# An antibody Fv against the TFIIS N-terminal domain of Elongin-A

The target, the TFIIS N-terminal domain of human Elongin-A: ESALQVVEKLQARLAANPDPKKLLKYLKKLSTLPITVDILAETGVGKTVNSLRKHEHVGSFARDLVAQWKKLVPVE

The starting antibody Fv: VH: QVQLVQSGAEVKKPGASVKVSCKASGYTFTDYYINWMRQAPGQGLEWMGWIFTSVGVAKYADKFQGRVTFTLDTSISTAYMELSRLRSDDTAVYYCARALRRGSAVDYWGQGTLVTVSS VL: DVVMTQSPLSLPVTLGQPASISCRSSQSLSSQWLDTSVHWYLQKPGQSPQLLIYKVSNRFSGVPDRFSGSGSGTDFTLKISRVEAEDVGVYYCMQTFQAPYTFGQGTKLEIK

This is the structural model for those sequences.
């Protein structure tokens, strides 16, 4: 199973708005994957995680993950 | 040859439920999302939600939340949409269509299923 | 919700002439995380919609090269360089950038 396929499965689970324990579980799993610029562009997972940045329970984890992924994306 | 074949037309009374099937062939069913749309007679298209066939999780448009359920039978490459507590303004053609990623274009559509709700 | 507004809603065209359809979103669809996900569909009379253009400007398989798409931000355009009889139908833009996914109202193209 490719990293792309795993990321897409996790993105779908996150986008379905599961409970906070599951959100954190999926975010932690995402953080362990070899995320590339191509995976971000193909899946849009950066947008999905960024939408959780103000979440009461997982917001800080989501913000940290987005910050790490921003380093992969070219600046205008 | 990618194909999505939907179940036949239905006539229902207000308050009933309808379940529309969408059978896929010509591709790996579990690699794709199935989106559901509807189109009232003479009107435009309306998105109802998606289901990811690989994991069985669904997202519903807020206006249908609580009335619509998407389900799957992956053994026969089939997706289902069930809409409950039907009203006359649910009369529409219902479509399934596939998309590779969350947020990618739906590319191939089913032929549509007319659901008529009349008293 | 992102509102997609099409113009014109009715588009009579002389056979062989160009046609242009505009779609405007109520908010910018640009993001550092995702390509602009605006797509164009044609629904011929009595048929299901069919994909013409995805992600603003990419022609779907089998779609003639007289169809092209362009745009960014809030403004998107579908162009047909030379309208043929088989192009008759209702054209829809769609955004899949943000749930709920939304369509424009449709543009009915007909030969005058």
């Amino acid at each position: 199973e490719s990293a792309l396929q795993v990321v897409e499965k996790l993105q779908a689970r996150l986008a379905a708005n599961p409970d906070p324990k599951k959100l954190l579980k999926y975010l932690k799993k995402l953080s362990t994957l070899p995320i590339t610029v191509d995976i971000l562009a193909e899946t849009g997972v950066g947008k999905t995680v960024n939408s959780l940045r103000k979440h009461e329970h997982v917001g800080s984890f989501a913000r940290d993950l987005v910050a790490q992924w921003k380093k992969l994306v070219p600046v205008e | 040859q990618v194909q999505l074949v939907q179940s036949g037309a239905e006539v229902k009374k207000p308050g009933a439920s309808v379940k529309v099937s969408c059978k896929a062939s010509g591709y790996t069913f579990t690699d794709y999302y199935i989106n559901w749309m509807r189109q009232a007679p003479g009107q435009g298209l309306e998105w109802m939600g998606w289901i990811f066939t690989s994991v069985g999780v669904a997202k519903y448009a807020d206006k249908f939340q609580g009335r619509v359920t998407f389900t799957l039978d992956t053994s026969i490459s089939t997706a289902y949409m069930e809409l409950s507590r039907l009203r006359s303004d649910d009369t529409a053609v219902y479509y399934c269509a596939r998309a590779l990623r969350r947020g990618s274009a739906v590319d191939y559509w089913g032929q549509g299923t007319l659901v008529t709700v009349s008293s | 919700d992102v509102v997609m507004t099409q113009s014109p809603l009715s588009l009579p065209v002389t056979l062989g002439q160009p046609a242009s359809i505009s779609c405007r979103s109520s908010q910018s669809l640009s993001s550092q995380w995702l390509d602009t996900s605006v797509h164009w569909y044609l629904q011929k009379p009595g048929q299901s919609p069919q994909l013409l253009i995805y992600k603003v400007s990419n022609r779907f398989s089998g779609v003639p090269d007289r169809f092209s798409g362009s745009g960014s931000g809030t403004d998107f355009t579908l162009k047909i360089s030379r309208v043929e009889a088989e192009d008759v139908g209702v054209y829809y833009c769609m955004q899949t950038f943000q749930a709920p996914y939304t369509f424009g109202q449709g543009t009915k193209l007909e030969i005058k």

The site was mostly helical and had two neighbouring parts. Along the target's first helix, heavy-chain Tyr33 and CDR-H2 covered the stretch from Glu8 to Ala15. Beside it, the light chain gathered around target Lys47 and reached Val66, Trp69 and Lys70. CDR-H3 spanned the two parts, touching the first helix as well as target Glu42 and Thr48.

Numbering is sequential along each chain, and antibody residues are marked heavy-chain or light-chain. Every structure and binding outcome here was computed, not measured.

## CDR-H3 beside target Glu42

The first trial put tyrosine in place of heavy-chain Arg101, and computed binding went down sharply. The arginine had lain against target Leu4, Glu8 and Glu42, forming a salt bridge with Glu42. With tyrosine, the antibody could not be placed reliably, so there were no new contacts to interpret. A long, positive side chain probably suited this acidic patch in a way that a neutral ring could not.

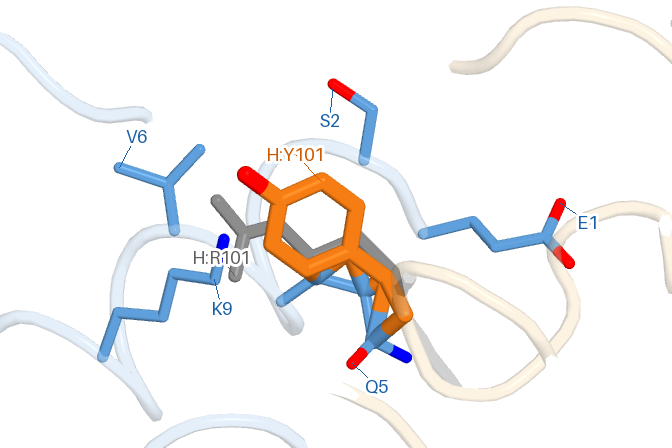
Tyrosine (orange) in place of heavy-chain Arg101 (gray), with the old binder laid onto the new pose and target Glu1, Ser2, Gln5, Val6 and Lys9 in blue. These views use one predicted model apiece and draw its polar contacts as dashes; the text counts only contacts that most of the models share.

## CDR-H2 along the first helix

Isoleucine in place of heavy-chain Val55 was predicted to boost binding. Both side chains rested against target Lys9 and Arg13, while nearby heavy-chain Val57 lost its contact with target Ala12. Lysine and arginine carry their charges on long hydrocarbon stems, and the extra carbon of isoleucine may have covered those stems better. This variant became the best design so far.

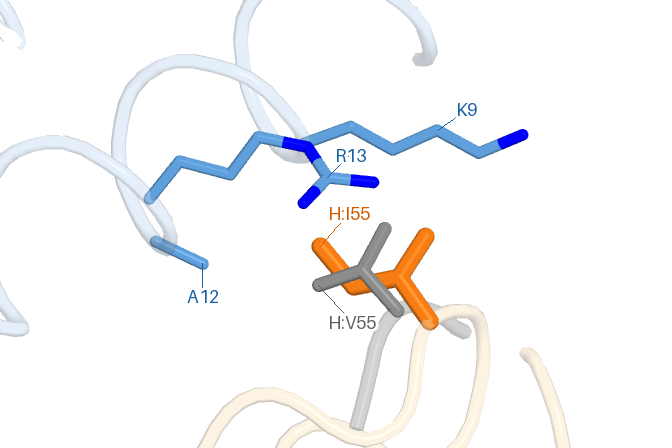
Isoleucine in place of heavy-chain Val55, with target Lys9, Ala12 and Arg13.

Threonine in place of heavy-chain Lys59 was predicted to be harmless, though no improvement. The lysine had only grazed target Ala15, Ala16 and Asn17, and threonine still brushed the alanines. Little seemed to depend on this side chain at the rim, and the lysine stayed.

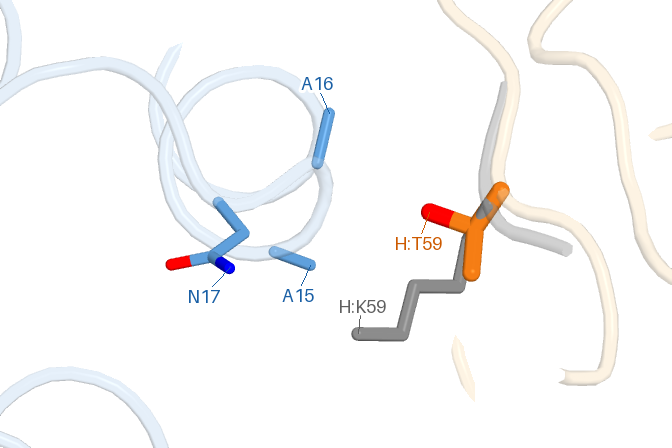
Threonine in place of heavy-chain Lys59, with target Ala15, Ala16 and Asn17.

## CDR-L1 behind the contact surface

Phenylalanine in place of light-chain Leu29 was expected to hurt. Neither residue made lasting contact with the target, but further along the loop light-chain Trp33 lost target Lys47 and light-chain Gln32 met target Lys70. The larger ring may have altered the loop's shape, although these shifts alone did not explain the loss. The leucine was retained.

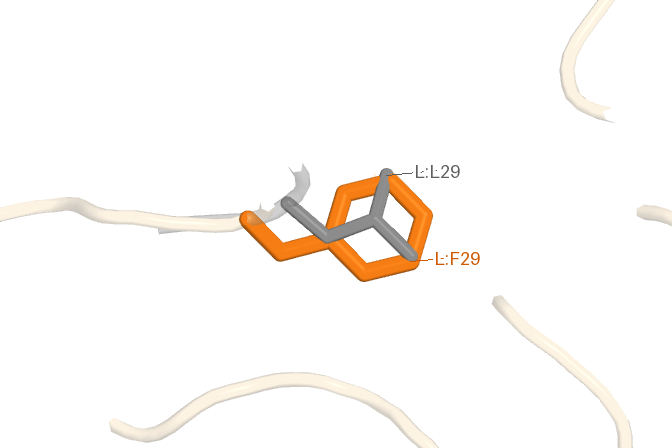
Phenylalanine in place of light-chain Leu29, with no target residue close enough to be drawn.

## CDR-H3 between the helices

The next trial combined asparagine in place of heavy-chain Lys59 with threonine in place of heavy-chain Arg102, and the predicted effect was strongly negative. The arginine had hydrogen-bonded to target Gln11 and Thr48, leaned on Gln11 and Ala15, and made a backbone hydrogen bond to Glu8. Threonine kept only the bond to Gln11, while the asparagine just skimmed target Ala15.

The neighbours also shifted. Heavy-chain Arg101 came away from target Glu8, and new hydrogen bonds elsewhere did not compensate. Threonine, which branches close to the backbone, may have distorted CDR-H3, but neither substitution was tested alone. Both were dropped.

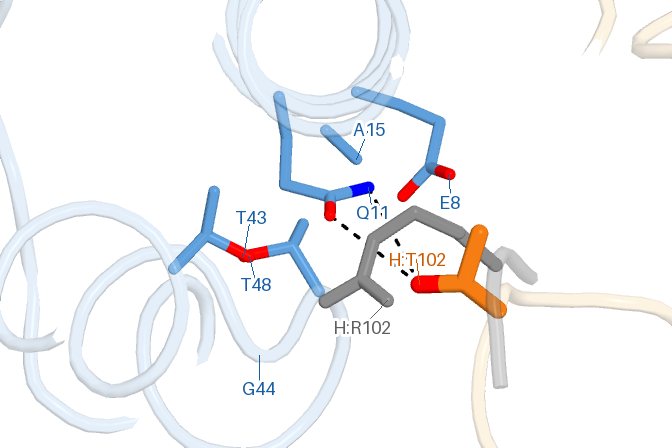
Threonine in place of heavy-chain Arg102, with target Glu8, Gln11, Ala15 and Thr48.

With asparagine in place of heavy-chain Arg102 and tyrosine in place of light-chain Gln98, computed binding stayed about level. Asparagine gave up the arginine's contacts with target Gln11, Ala15 and Thr48 but preserved the backbone hydrogen bond to Glu8. The tyrosine lost the glutamine's faint touch on target Lys47, and heavy-chain Lys59 gained a hydrogen bond to the backbone of target Ala15. Set beside the previous trial, this suggested that the backbone bond mattered more than the arginine side chain. The pair was not carried forward.

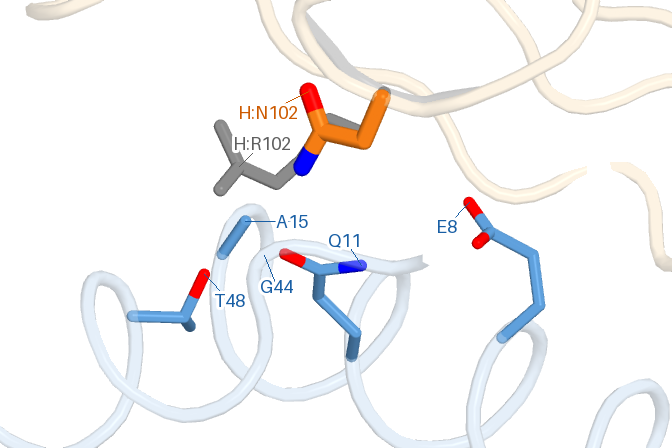
Asparagine in place of heavy-chain Arg102, with target Glu8, Gln11, Ala15 and Thr48.

## The light-chain and CDR-H2 flanks

Phenylalanine in place of light-chain Trp33 was predicted to diminish binding. Tryptophan had spread across target Gly46, Lys47, Val66, Trp69 and Lys70. Phenylalanine let go of Lys47 and picked up target Leu40 and Val73, while light-chain Gln32 gained a hydrogen bond to target Lys70. Despite the new contacts, the smaller ring probably fitted this largely nonpolar surface less well than the broad indole, which was kept.

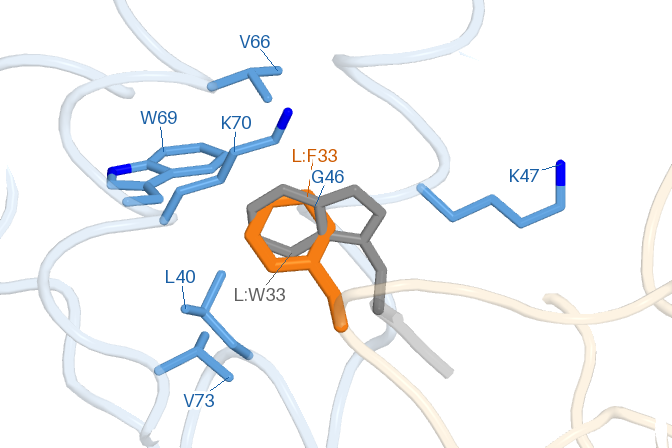
Phenylalanine in place of light-chain Trp33, with target Leu40, Gly46, Lys47, Val66, Trp69, Lys70 and Val73.

Aspartate in place of heavy-chain Ile55 was expected to hurt badly. The isoleucine had lain along target Lys9 and Arg13, and the variant gave no dependable model of the complex. An acid might look like a natural partner for those basic residues, but this position apparently met their nonpolar stems, where a short carboxylate would pay for losing its water. The isoleucine remained.

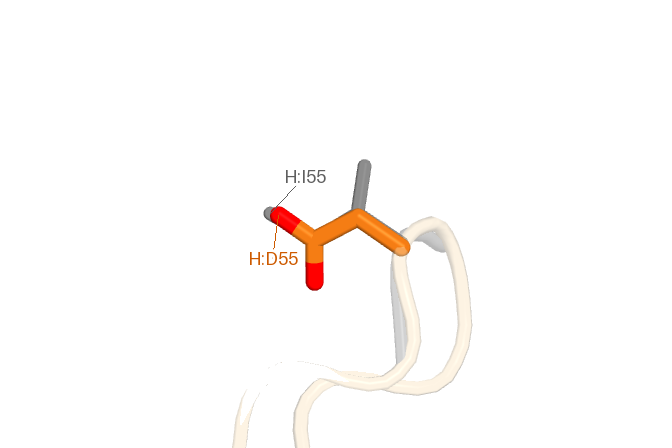
Aspartate in place of heavy-chain Ile55, with the old binder laid onto the new pose and no target residue near enough to be drawn.

Phenylalanine in place of light-chain Trp33, together with tyrosine in place of light-chain Phe97, was predicted to be very harmful. The new phenylalanine again lacked the contact with target Lys47. The tyrosine still touched that lysine, but its predecessor's backbone hydrogen bond to it was gone, as was the salt bridge from heavy-chain Arg101 to target Glu42. Losing these polar anchors may explain why the pair fared worse than the tryptophan substitution alone. Neither change was kept.

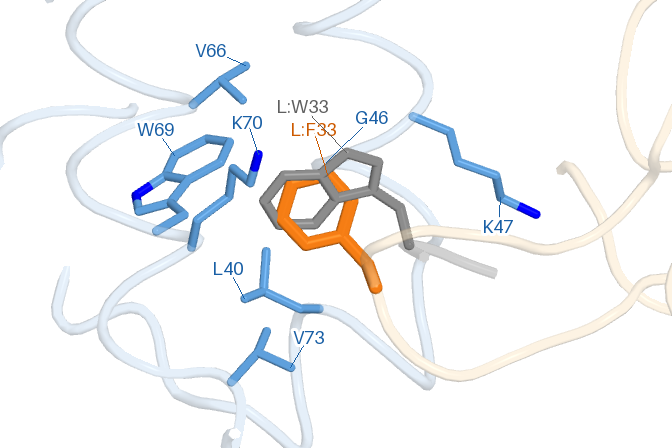
Phenylalanine in place of light-chain Trp33, shown with target Leu40, Gly46, Lys47, Trp69 and Lys70.

With aspartate in place of heavy-chain Val57, computed binding went down steeply. Valine had sat against target Arg13, whereas the aspartate variant had no trustworthy placement on the target. As at heavy-chain position 55, nonpolar contact seemed to be worth more than an opposite charge, and the valine stayed.

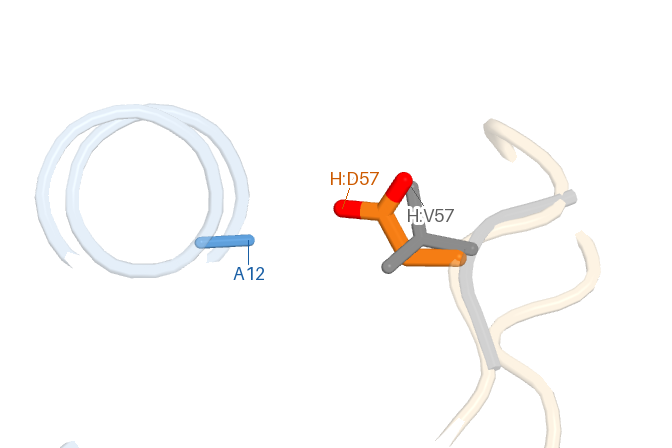
Aspartate in place of heavy-chain Val57, with the old binder laid onto the new pose and target Ala12 drawn.

## CDR-H3 near target Thr48

Tyrosine in place of heavy-chain Gly103 was predicted to be helpful. Glycine had made no consistent contact, while the tyrosine lay against target Gly44 and Lys47 and hydrogen-bonded to Thr48. Heavy-chain Arg102 lost its hydrogen bond to target Gln11, apparently a fair price for a ring that filled unused space and offered a polar group. This became the best design so far.

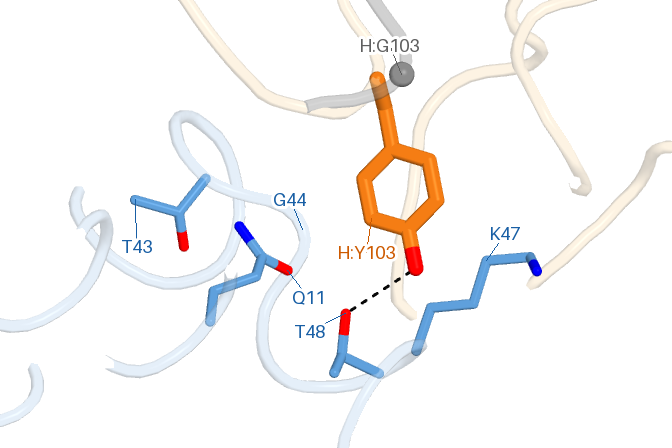
Tyrosine in place of heavy-chain Gly103, with target Gln11, Thr43, Gly44, Lys47 and Thr48.

For leucine in place of heavy-chain Arg102 with proline in place of light-chain Ser37, the predicted effect was positive. Leucine kept the backbone hydrogen bond to target Glu8 and the contacts with Gln11 and Ala15. The arginine's bond to target Thr48 disappeared, but heavy-chain Tyr103 gained one to that residue's backbone. Neither serine nor proline engaged the target steadily, so any contribution from the proline was presumably indirect, perhaps through stiffening CDR-L1. The credit could not be divided, and both substitutions were carried forward.

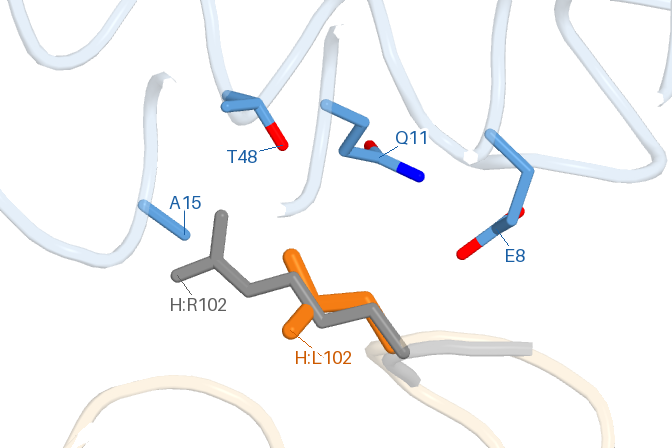
Leucine in place of heavy-chain Arg102, with target Glu8, Gln11, Ala15 and Thr48.

## The light chain around target Lys47

Aspartate in place of light-chain Phe97 was predicted to be roughly neutral. The backbone hydrogen bond to target Lys47 survived, and a salt bridge replaced the ring's contact with that lysine. Elsewhere, heavy-chain Arg101 lost its close packing against target Glu42, and heavy-chain Tyr103 its bond to the backbone of target Thr48. Gains and losses may have cancelled, and the phenylalanine stayed.

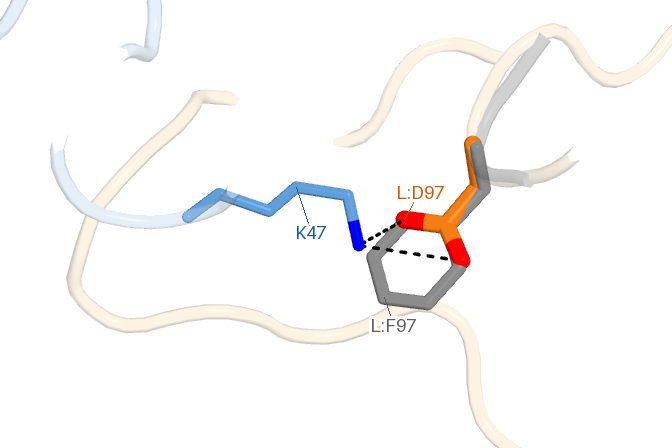
Aspartate in place of light-chain Phe97, with target Lys47.

Phenylalanine in place of light-chain Trp33 and tyrosine in place of light-chain Phe97 were then tried on the best design so far, and computed binding hardly moved. This time the phenylalanine held on to target Lys47, though it lost Trp69, and the tyrosine preserved the backbone hydrogen bond to Lys47. The salt bridge to target Glu42 also survived. The intervening substitutions may have steadied the interface enough to tolerate a previously damaging pair, but with nothing gained it was not adopted.

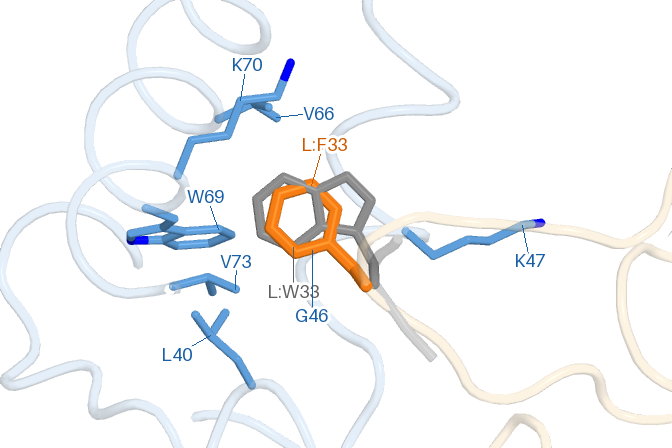
Phenylalanine in place of light-chain Trp33, alongside target Gly46, Lys47, Val66, Trp69 and Lys70.

## The whole interface

The best design overall: VH: QVQLVQSGAEVKKPGASVKVSCKASGYTFTDYYINWMRQAPGQGLEWMGWIFTSIGVAKYADKFQGRVTFTLDTSISTAYMELSRLRSDDTAVYYCARALRLYSAVDYWGQGTLVTVSS VL: DVVMTQSPLSLPVTLGQPASISCRSSQSLSSQWLDTPVHWYLQKPGQSPQLLIYKVSNRFSGVPDRFSGSGSGTDFTLKISRVEAEDVGVYYCMQTFQAPYTFGQGTKLEIK

It carried heavy-chain Ile55, Leu102 and Tyr103 and light-chain Pro37. Its predicted binding was far better than that of the start, and its interface was modelled with confidence.

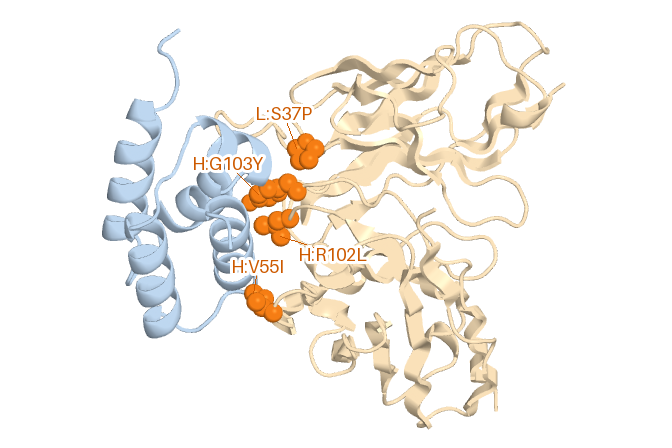
The whole final complex, with the target pale blue, the binder pale orange and the side chains that differ from the start as orange spheres.

Along the target's first helix, the predictions favored nonpolar side chains at heavy-chain positions 55 and 57, against target Lys9 and Arg13, and strongly disfavored aspartate at either. Heavy-chain Tyr33, Trp50 and Phe52 supplied aromatic cover for the same helix, though they were never varied.

In CDR-H3, they favored heavy-chain Arg101 paired with target Glu42, and heavy-chain Tyr103 reaching target Gly44, Lys47 and Thr48. Between them, heavy-chain position 102 seemed to need a residue that preserved the backbone bond to target Glu8, as leucine did. Tyrosine at heavy-chain position 101 was best avoided, and threonine at 102 was suspect.

On the light chain, the predictions favored keeping Leu29 behind the contact surface and the broad ring of Trp33 on it. Light-chain position 97 could accept an aromatic or an acidic side chain in the final background, where its backbone hydrogen bond to target Lys47 held.